Editing a nanobody against a ribonuclease P protein

The starting design is a 125-residue nanobody modelled against the protein component of ribonuclease P from Candidatus Giovannonibacteria. None of the structures or effects described here has been tested experimentally; all are computed predictions.

Target sequence: MLPSKFRLKGAQKPLIFQRARTYASKLFLLRLGQLSPGEESKFAFVVGSKKVKKAVVRNKIKRRAREIIRKKLPFIKKGNFAIFIFTADCAKATFKDMEGEICAALEKAKLV

Starting design: QVQLVESGGGSVQAGGSLRLSCVASGDISGIGDAGWFRQAPGKEREGVAALFIEVDEAYYADSVKGRFTVSLDNAKNTVYLQMNSLKPEDTALYYCAAVTIRLRLGHEGKQTLYWGQGTQVTVSA

Predicted complex (target, then binder):
Amino acid sequence: MLPSKFRLKGAQKPLIFQRARTYASKLFLLRLGQLSPGEESKFAFVVGSKKVKKAVVRNKIKRRAREIIRKKLPFIKKGNFAIFIFTADCAKATFKDMEGEICAALEKAKLV
Amino acid sequence: QVQLVESGGGSVQAGGSLRLSCVASGDISGIGDAGWFRQAPGKEREGVAALFIEVDEAYYADSVKGRFTVSLDNAKNTVYLQMNSLKPEDTALYYCAAVTIRLRLGHEGKQTLYWGQGTQVTVSA
């Protein structure tokens, strides 16, 4: 479970129109940018219902992603937002595959 | 280049409704997101609604949730903002925004933000 202080609120999501950066993975698109320097980094996890039709599968993807981020929190720099937008391929991915891709994205985006 | 043209603004009494339109033209093939911002006099521009086009997910500011709906008509390259139960606090200049995204797998993409010129919404008590 990811504590609420690390969750990006729906009202903050329109911020992606400003100076957000984008990283493409085979399992997700990552949208990221800056919050205030001392603020905790915040995360959101999106799975499109048109791409992944079953709610059970969408919730499984989100749950796995939250756990992977929770484990990395001690290493993640403050002052960032990150929105993970998962592809349909993620429904077939293993936990290990998701972990590898998410960690690589965090390193490439210099969040760790 | 992308051009965005808003229309549909106007004056309405509190409790009324308006529908804003934003027509995109030019090199629109790379648009990944579209949305609406607003700015009241003397205030900062704030995000109102966003549509992540690839996943067809809409997000709203808390102040408008349940009252406003963003939608897309792909055939007309038009994004809409349906505004219901309008309040005087909704009075502002409303801007359409769009983001083009250039993606390369395994690499950081680049995005460019485009703005319309705005359409005025005035809600009287």

Numbering runs sequentially along each chain and follows no antibody scheme. The binder's D33, F37, A50, V99 and L113 surround F17 on a target helix, and D33 forms a salt bridge with target R31. In CDR2, F52 lies against the target's I16, I83 and I85, while D56 pairs with target K50. CDR3 runs along a target strand, making backbone hydrogen bonds to its T22 and A24, and the binder's Q111 bonds to the target's I16 backbone, T22 and R31.

The F52->Y + L113->V change seems to help predicted binding. Tyrosine keeps the ring against the target's I16, I83 and I85 and also reaches its V46. The shorter valine stays on target F17 but gives up Q18. Fuller coverage of the hydrophobic patch may be the reason, though neither edit is tested alone. This mutant becomes the current lead.

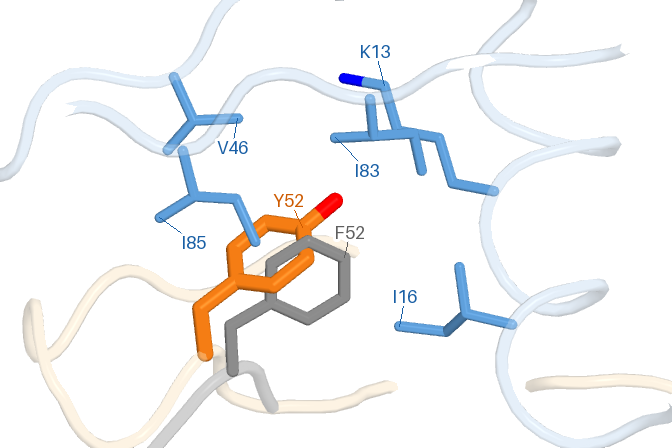
F52->Y beside target I16, V46, I83 and I85, with the old side chain gray, the new one orange and target residues blue. Only one of the repeated predictions is pictured each time, with dashes for its possible hydrogen bonds; the text counts only contacts that most of the models share.

Next is Q111->F, and the predicted outcome is a large loss of affinity. In the current lead, the glutamine hydrogen-bonds to target R31 and to the backbone of target I16 and Q18. A phenyl ring cannot make those bonds, which probably matters, but the mutant's placement is too uncertain to inspect.

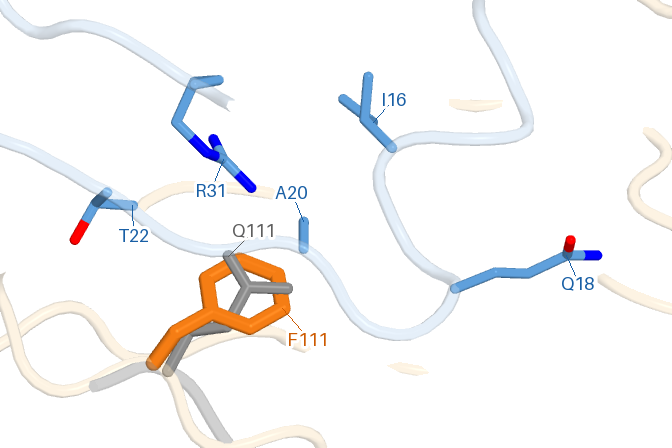
Q111->F with target I16, Q18, A20, T22 and R31.

Versus the current lead, L105->F is predicted to bind worse. The ring keeps leucine's contacts with target S25 and K26 and adds A24, but the binder's H107 loses its backbone bond to A24. Extra bulk may disturb the strand pairing, a cost apparently not repaid by a new bond from binder E57 to target S49.

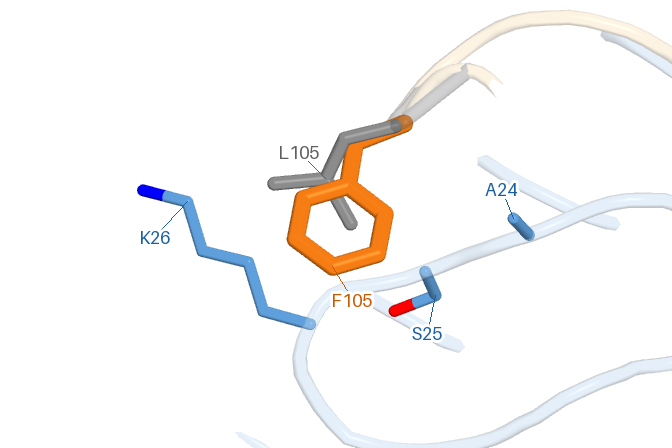
L105->F with target A24, S25 and K26.

The G106->D change seems to do nothing to predicted affinity. The backbone bond to target A24 survives, as it can without any help from a side chain. The new carboxylate lies near the like-charged E101 of the target, with no evident net penalty. The current lead keeps glycine.

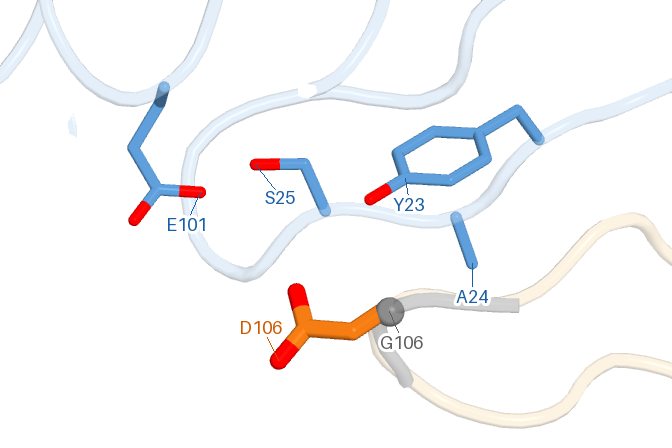
G106->D with target Y23, A24, S25 and E101.

For G35->T + A98->L, the prediction is a loss of affinity. Both original residues only graze target F17, and neither replacement holds a lasting target contact. Among several nearby shifts, the binder's D33 slips off target I16 and F17. The larger side chains may reshape the binder surface that receives this helix, though their effects cannot be separated.

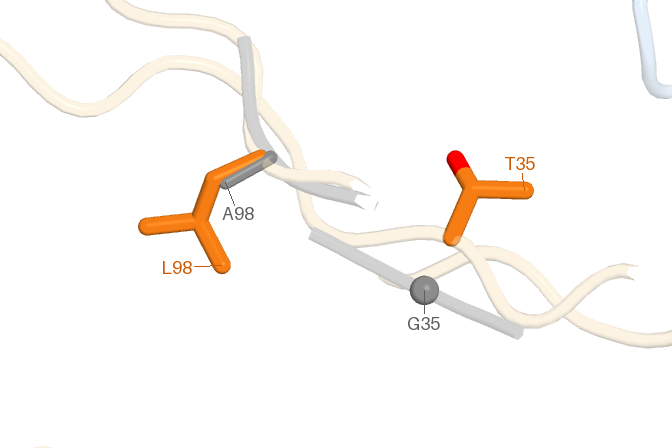
G35->T + A98->L, with the old binder laid onto the new pose and no target residue close enough to draw.

Compared with the current lead, D33->E is expected to bind worse. Glutamate retains the salt bridge to target R31 and the contact with F17, but leaves I16. The binder's Q111 also loses its bond to the target's I16 backbone and its contact with A20. Charge alone therefore seems insufficient, as one extra methylene appears to unsettle the neighbours.

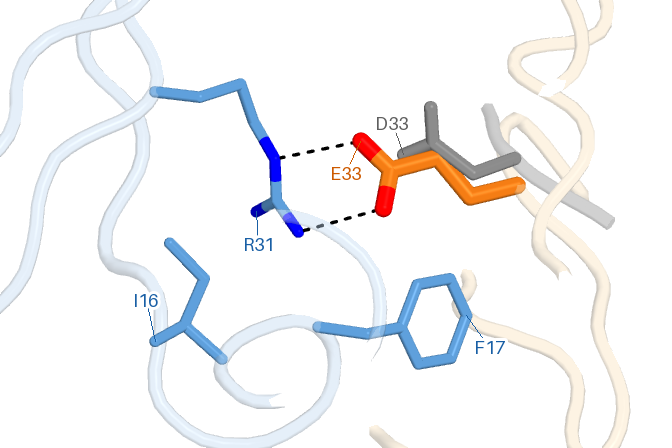
D33->E with target I16, F17 and R31.

The D33->A + Y52->I change seems to hurt modelled binding. Alanine still touches target F17 but gives up I16 and the R31 salt bridge. Isoleucine holds the target's I16 and I85 without reaching V46 or I83. Either the lost charge pair or the thinner hydrophobic coverage could be responsible.

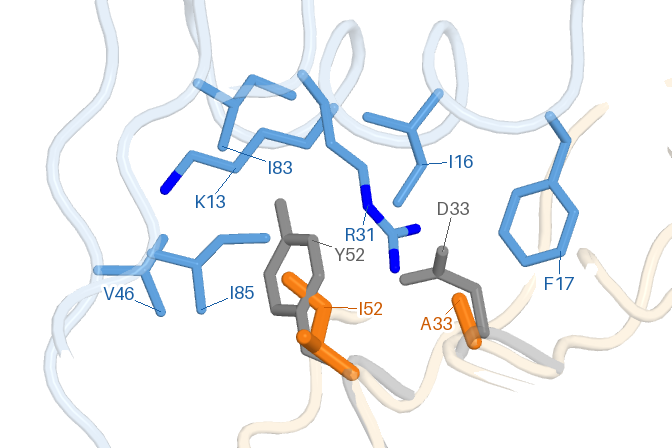
D33->A + Y52->I with target I16, F17, R31, V46, I83 and I85.

With Y52->Q + Q111->L, the predicted outcome is lower affinity. The pair puts an amide where a ring covered hydrophobic target residues, and a hydrocarbon where an amide made hydrogen bonds. Both look like chemical mismatches, but the model settles on no reliable arrangement that would show the new contacts.

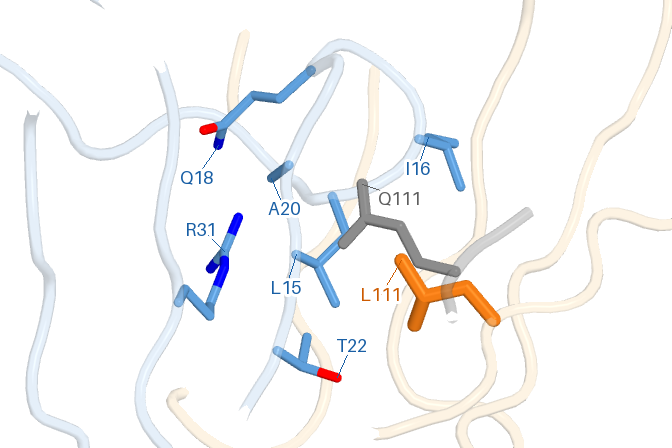
Q111->L with target I16, Q18, A20, T22 and R31.

Against the current lead, E54->S is predicted to bind far better. Glutamate only brushes target K51, and serine is just as peripheral, lightly touching the target's L29, K51 and I85. Elsewhere, binder E57 gains a hydrogen bond to target S49, and binder L105 meets target A24. A small, neutral residue may sit more comfortably beside the hydrophobic patch and let CDR2 settle, although the contacts do not explain so large a gain. This mutant is now the current lead.

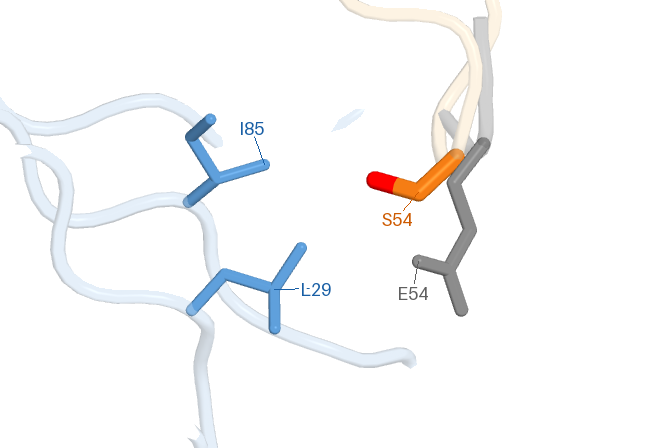
E54->S with target L29 and I85.

The Y52->R + R104->I change seems to hurt predicted binding badly. Arginine abandons all of tyrosine's hydrophobic partners for target P14 and brings a positive charge close to target R31, while the whole binder shifts. Position 104 merely skims target A24 before and after. That makes position 52 the likelier cause, though it is not isolated.

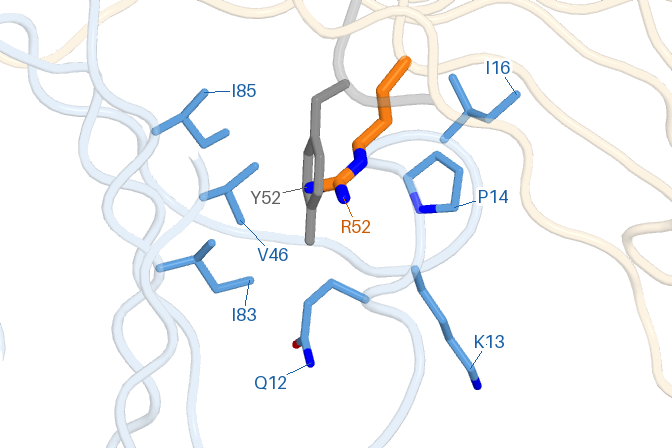
Y52->R with target P14, I16, V46, I83 and I85.

Then comes D33->N, with a large loss of affinity as the predicted outcome. Asparagine is about the size of aspartate, but offers target R31 a neutral hydrogen bond in place of a salt bridge and no longer touches I16. The binder's Y52 also loses target V46 and I83. Taken with the glutamate result, this suggests that the site needs both a negative charge and a short reach.

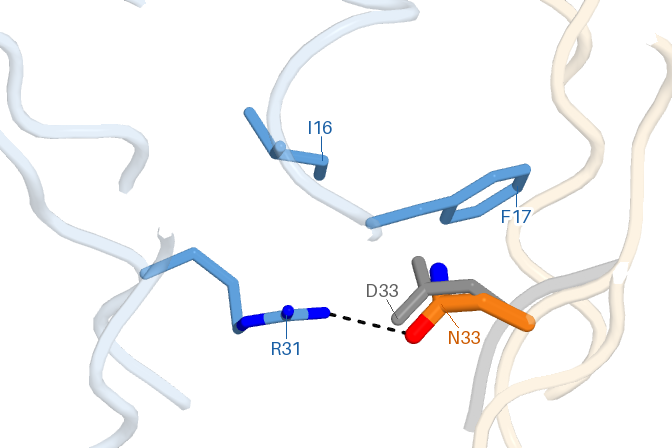
D33->N with target I16, F17 and R31.

Versus the current lead, E57->S + V99->D is computed to bind far worse. Glutamate had rested on target V46 and G48 and bonded to S49, while valine had leaned on target F17. Serine may be too short for the first job, and a carboxylate is a poor partner for a phenyl ring. Both explanations are tentative, since the mutant has no dependable docking position.

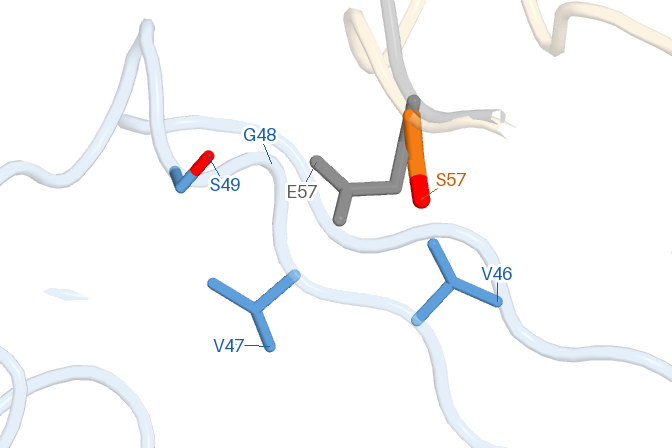
E57->S, with the mutant laid onto the earlier design's pose, beside target V46, V47, G48 and S49.

The L103->V change seems to help in the model. Leucine touches target A24 and L29, whereas valine touches Y23 and A24. The shorter, branched side chain may fit more snugly along the strand that CDR3 pairs with. The edit is carried into the current lead.

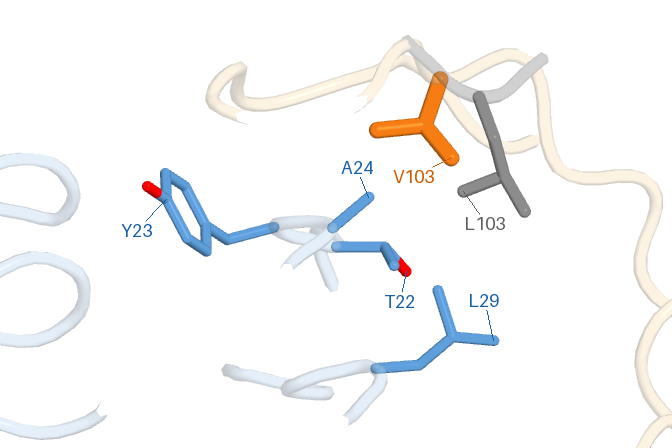
L103->V with target T22, Y23, A24 and L29.

For D33->F, the predicted outcome is a steep drop in affinity. The ring spreads across target F17, L29, R31 and I85 but cannot form the salt bridge. The binder's Y52 comes away from target I16 and V46, and its E57 loses a bond to target S49. The broader contact appears to leave the arginine without its counter-charge while crowding CDR2.

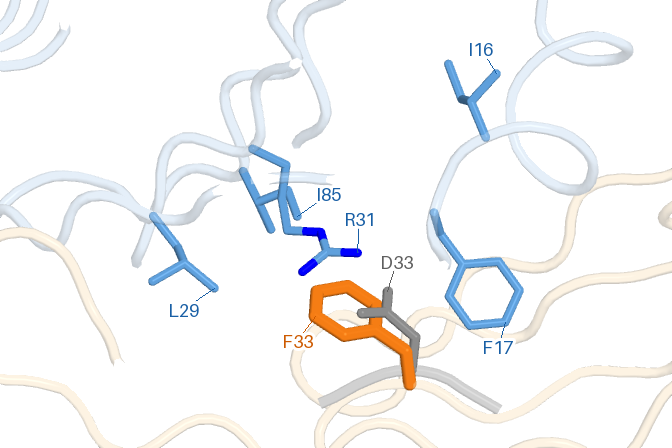
D33->F with target I16, F17, L29, R31 and I85.

Relative to the current lead, Y52->W + D56->S is expected to bind far worse. Tryptophan keeps target I16, I83 and I85 but trades V46 for K13. Serine still touches target K50, without the salt bridge. Binder V55 and E57 also lose hydrophobic contacts, so an oversized ring, the missing charge or both may loosen CDR2.

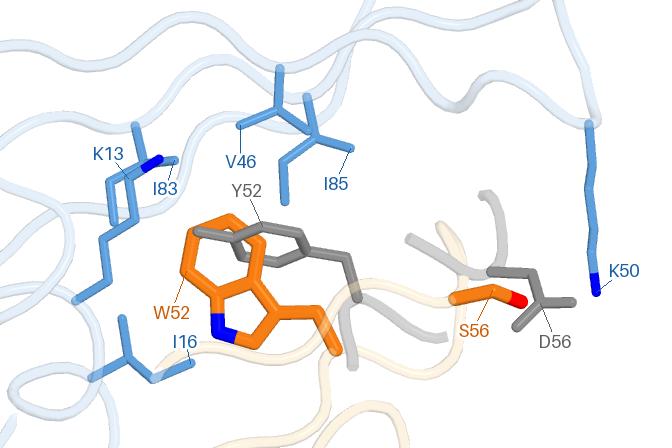
Y52->W + D56->S with target K13, I16, V46, K50, I83 and I85.

The L105->I change seems to make no difference to modelled binding. Isoleucine meets the same target residues, S25 and K26, suggesting that this spot accepts either branching pattern at this size. Leucine stays in the current lead.

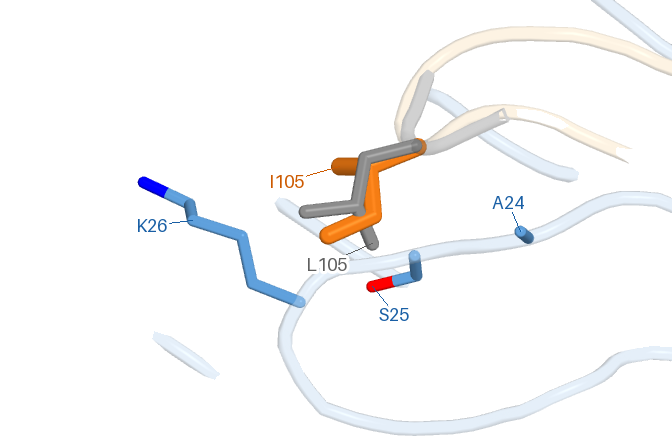
L105->I with target A24, S25 and K26.

Next is S54->Y + Y59->H, for which a large loss of affinity is predicted. The new tyrosine presses on target L29, but histidine fails to hold the old ring's contacts with target K13 and P14. Binder Y52 loses target V46 and I83 as well. Bulk at 54 may displace the loop, or the smaller ring at 59 may release the helix.

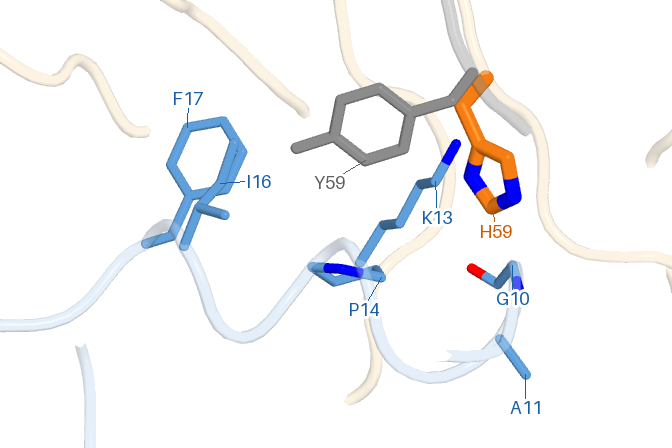
Y59->H with target K13, P14, I16 and F17.

Versus the current lead, G106->L is predicted to bind far worse. Its own backbone bond to target A24 remains, but binder H107 loses its bond to that residue, and binder E108 loses its salt bridge to target R21. Since aspartate was tolerated in an earlier lead, glycine does not seem essential. Leucine's hydrophobic bulk may be what distorts this stretch.

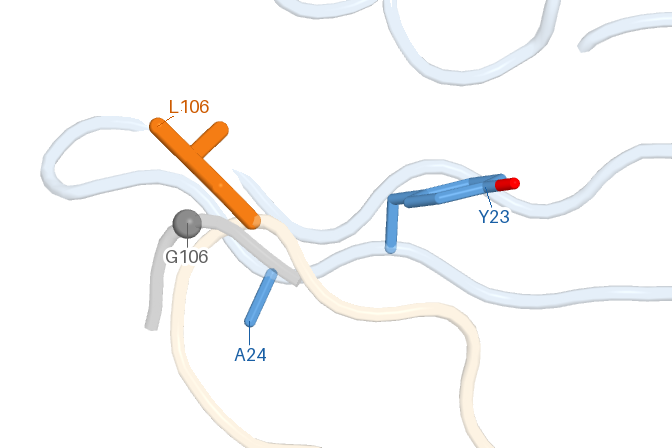
G106->L with target Y23 and A24.

The Y52->I + E57->S change seems to hurt predicted affinity severely. Of tyrosine's partners, isoleucine retains only target I85. Serine just grazes target V46 and loses both the G48 contact and the bonds to S49. Shortening both side chains probably strips CDR2 of much of its grip, though their shares are unknown.

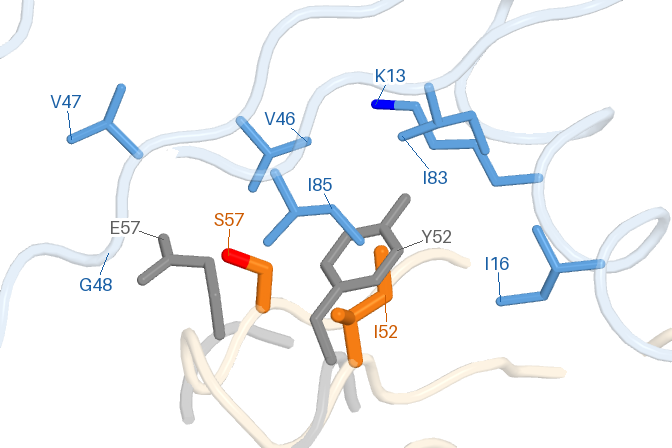
Y52->I + E57->S with target I16, V46, G48, I83 and I85.

The best design carries F52->Y + E54->S + L103->V + L113->V. It is predicted to bind far better than the start, and its modelled interface is confident.

Final design: QVQLVESGGGSVQAGGSLRLSCVASGDISGIGDAGWFRQAPGKEREGVAALYISVDEAYYADSVKGRFTVSLDNAKNTVYLQMNSLKPEDTALYYCAAVTIRVRLGHEGKQTVYWGQGTQVTVSA

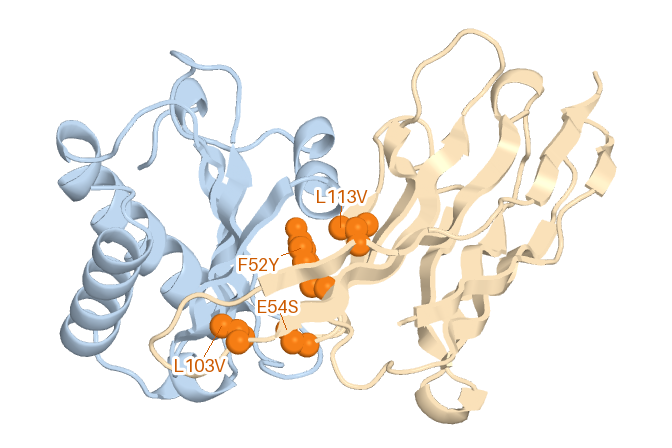
The whole final complex, with the target pale blue, the binder pale orange and side chains that differ from the start as orange spheres.

The predictions favor a binder that pairs a short acid, D33, with target R31 and covers the target's I16, V46, I83 and I85 with Y52. Every replacement at 33 is predicted to weaken binding. So is every mutant that replaces Y52, although each of those includes a second edit. Around the CDR2 ring, the models favor a small, neutral residue at 54. Paired edits give more tentative support for keeping D56 at target K50, E57 at target S49 and Y59 at target K13 and P14.

Around target F17, the predictions favor small residues at binder positions 35 and 98 and a nonpolar one at 99. Along the target strand, they favor intact backbone pairing, valine at 103, leucine or isoleucine at 105 and the hydrogen-bonding glutamine at 111. They argue against a ring at 105 or 111, hydrophobic bulk at 106, and larger side chains that gain local contact at the expense of nearby hydrogen bonds and salt bridges.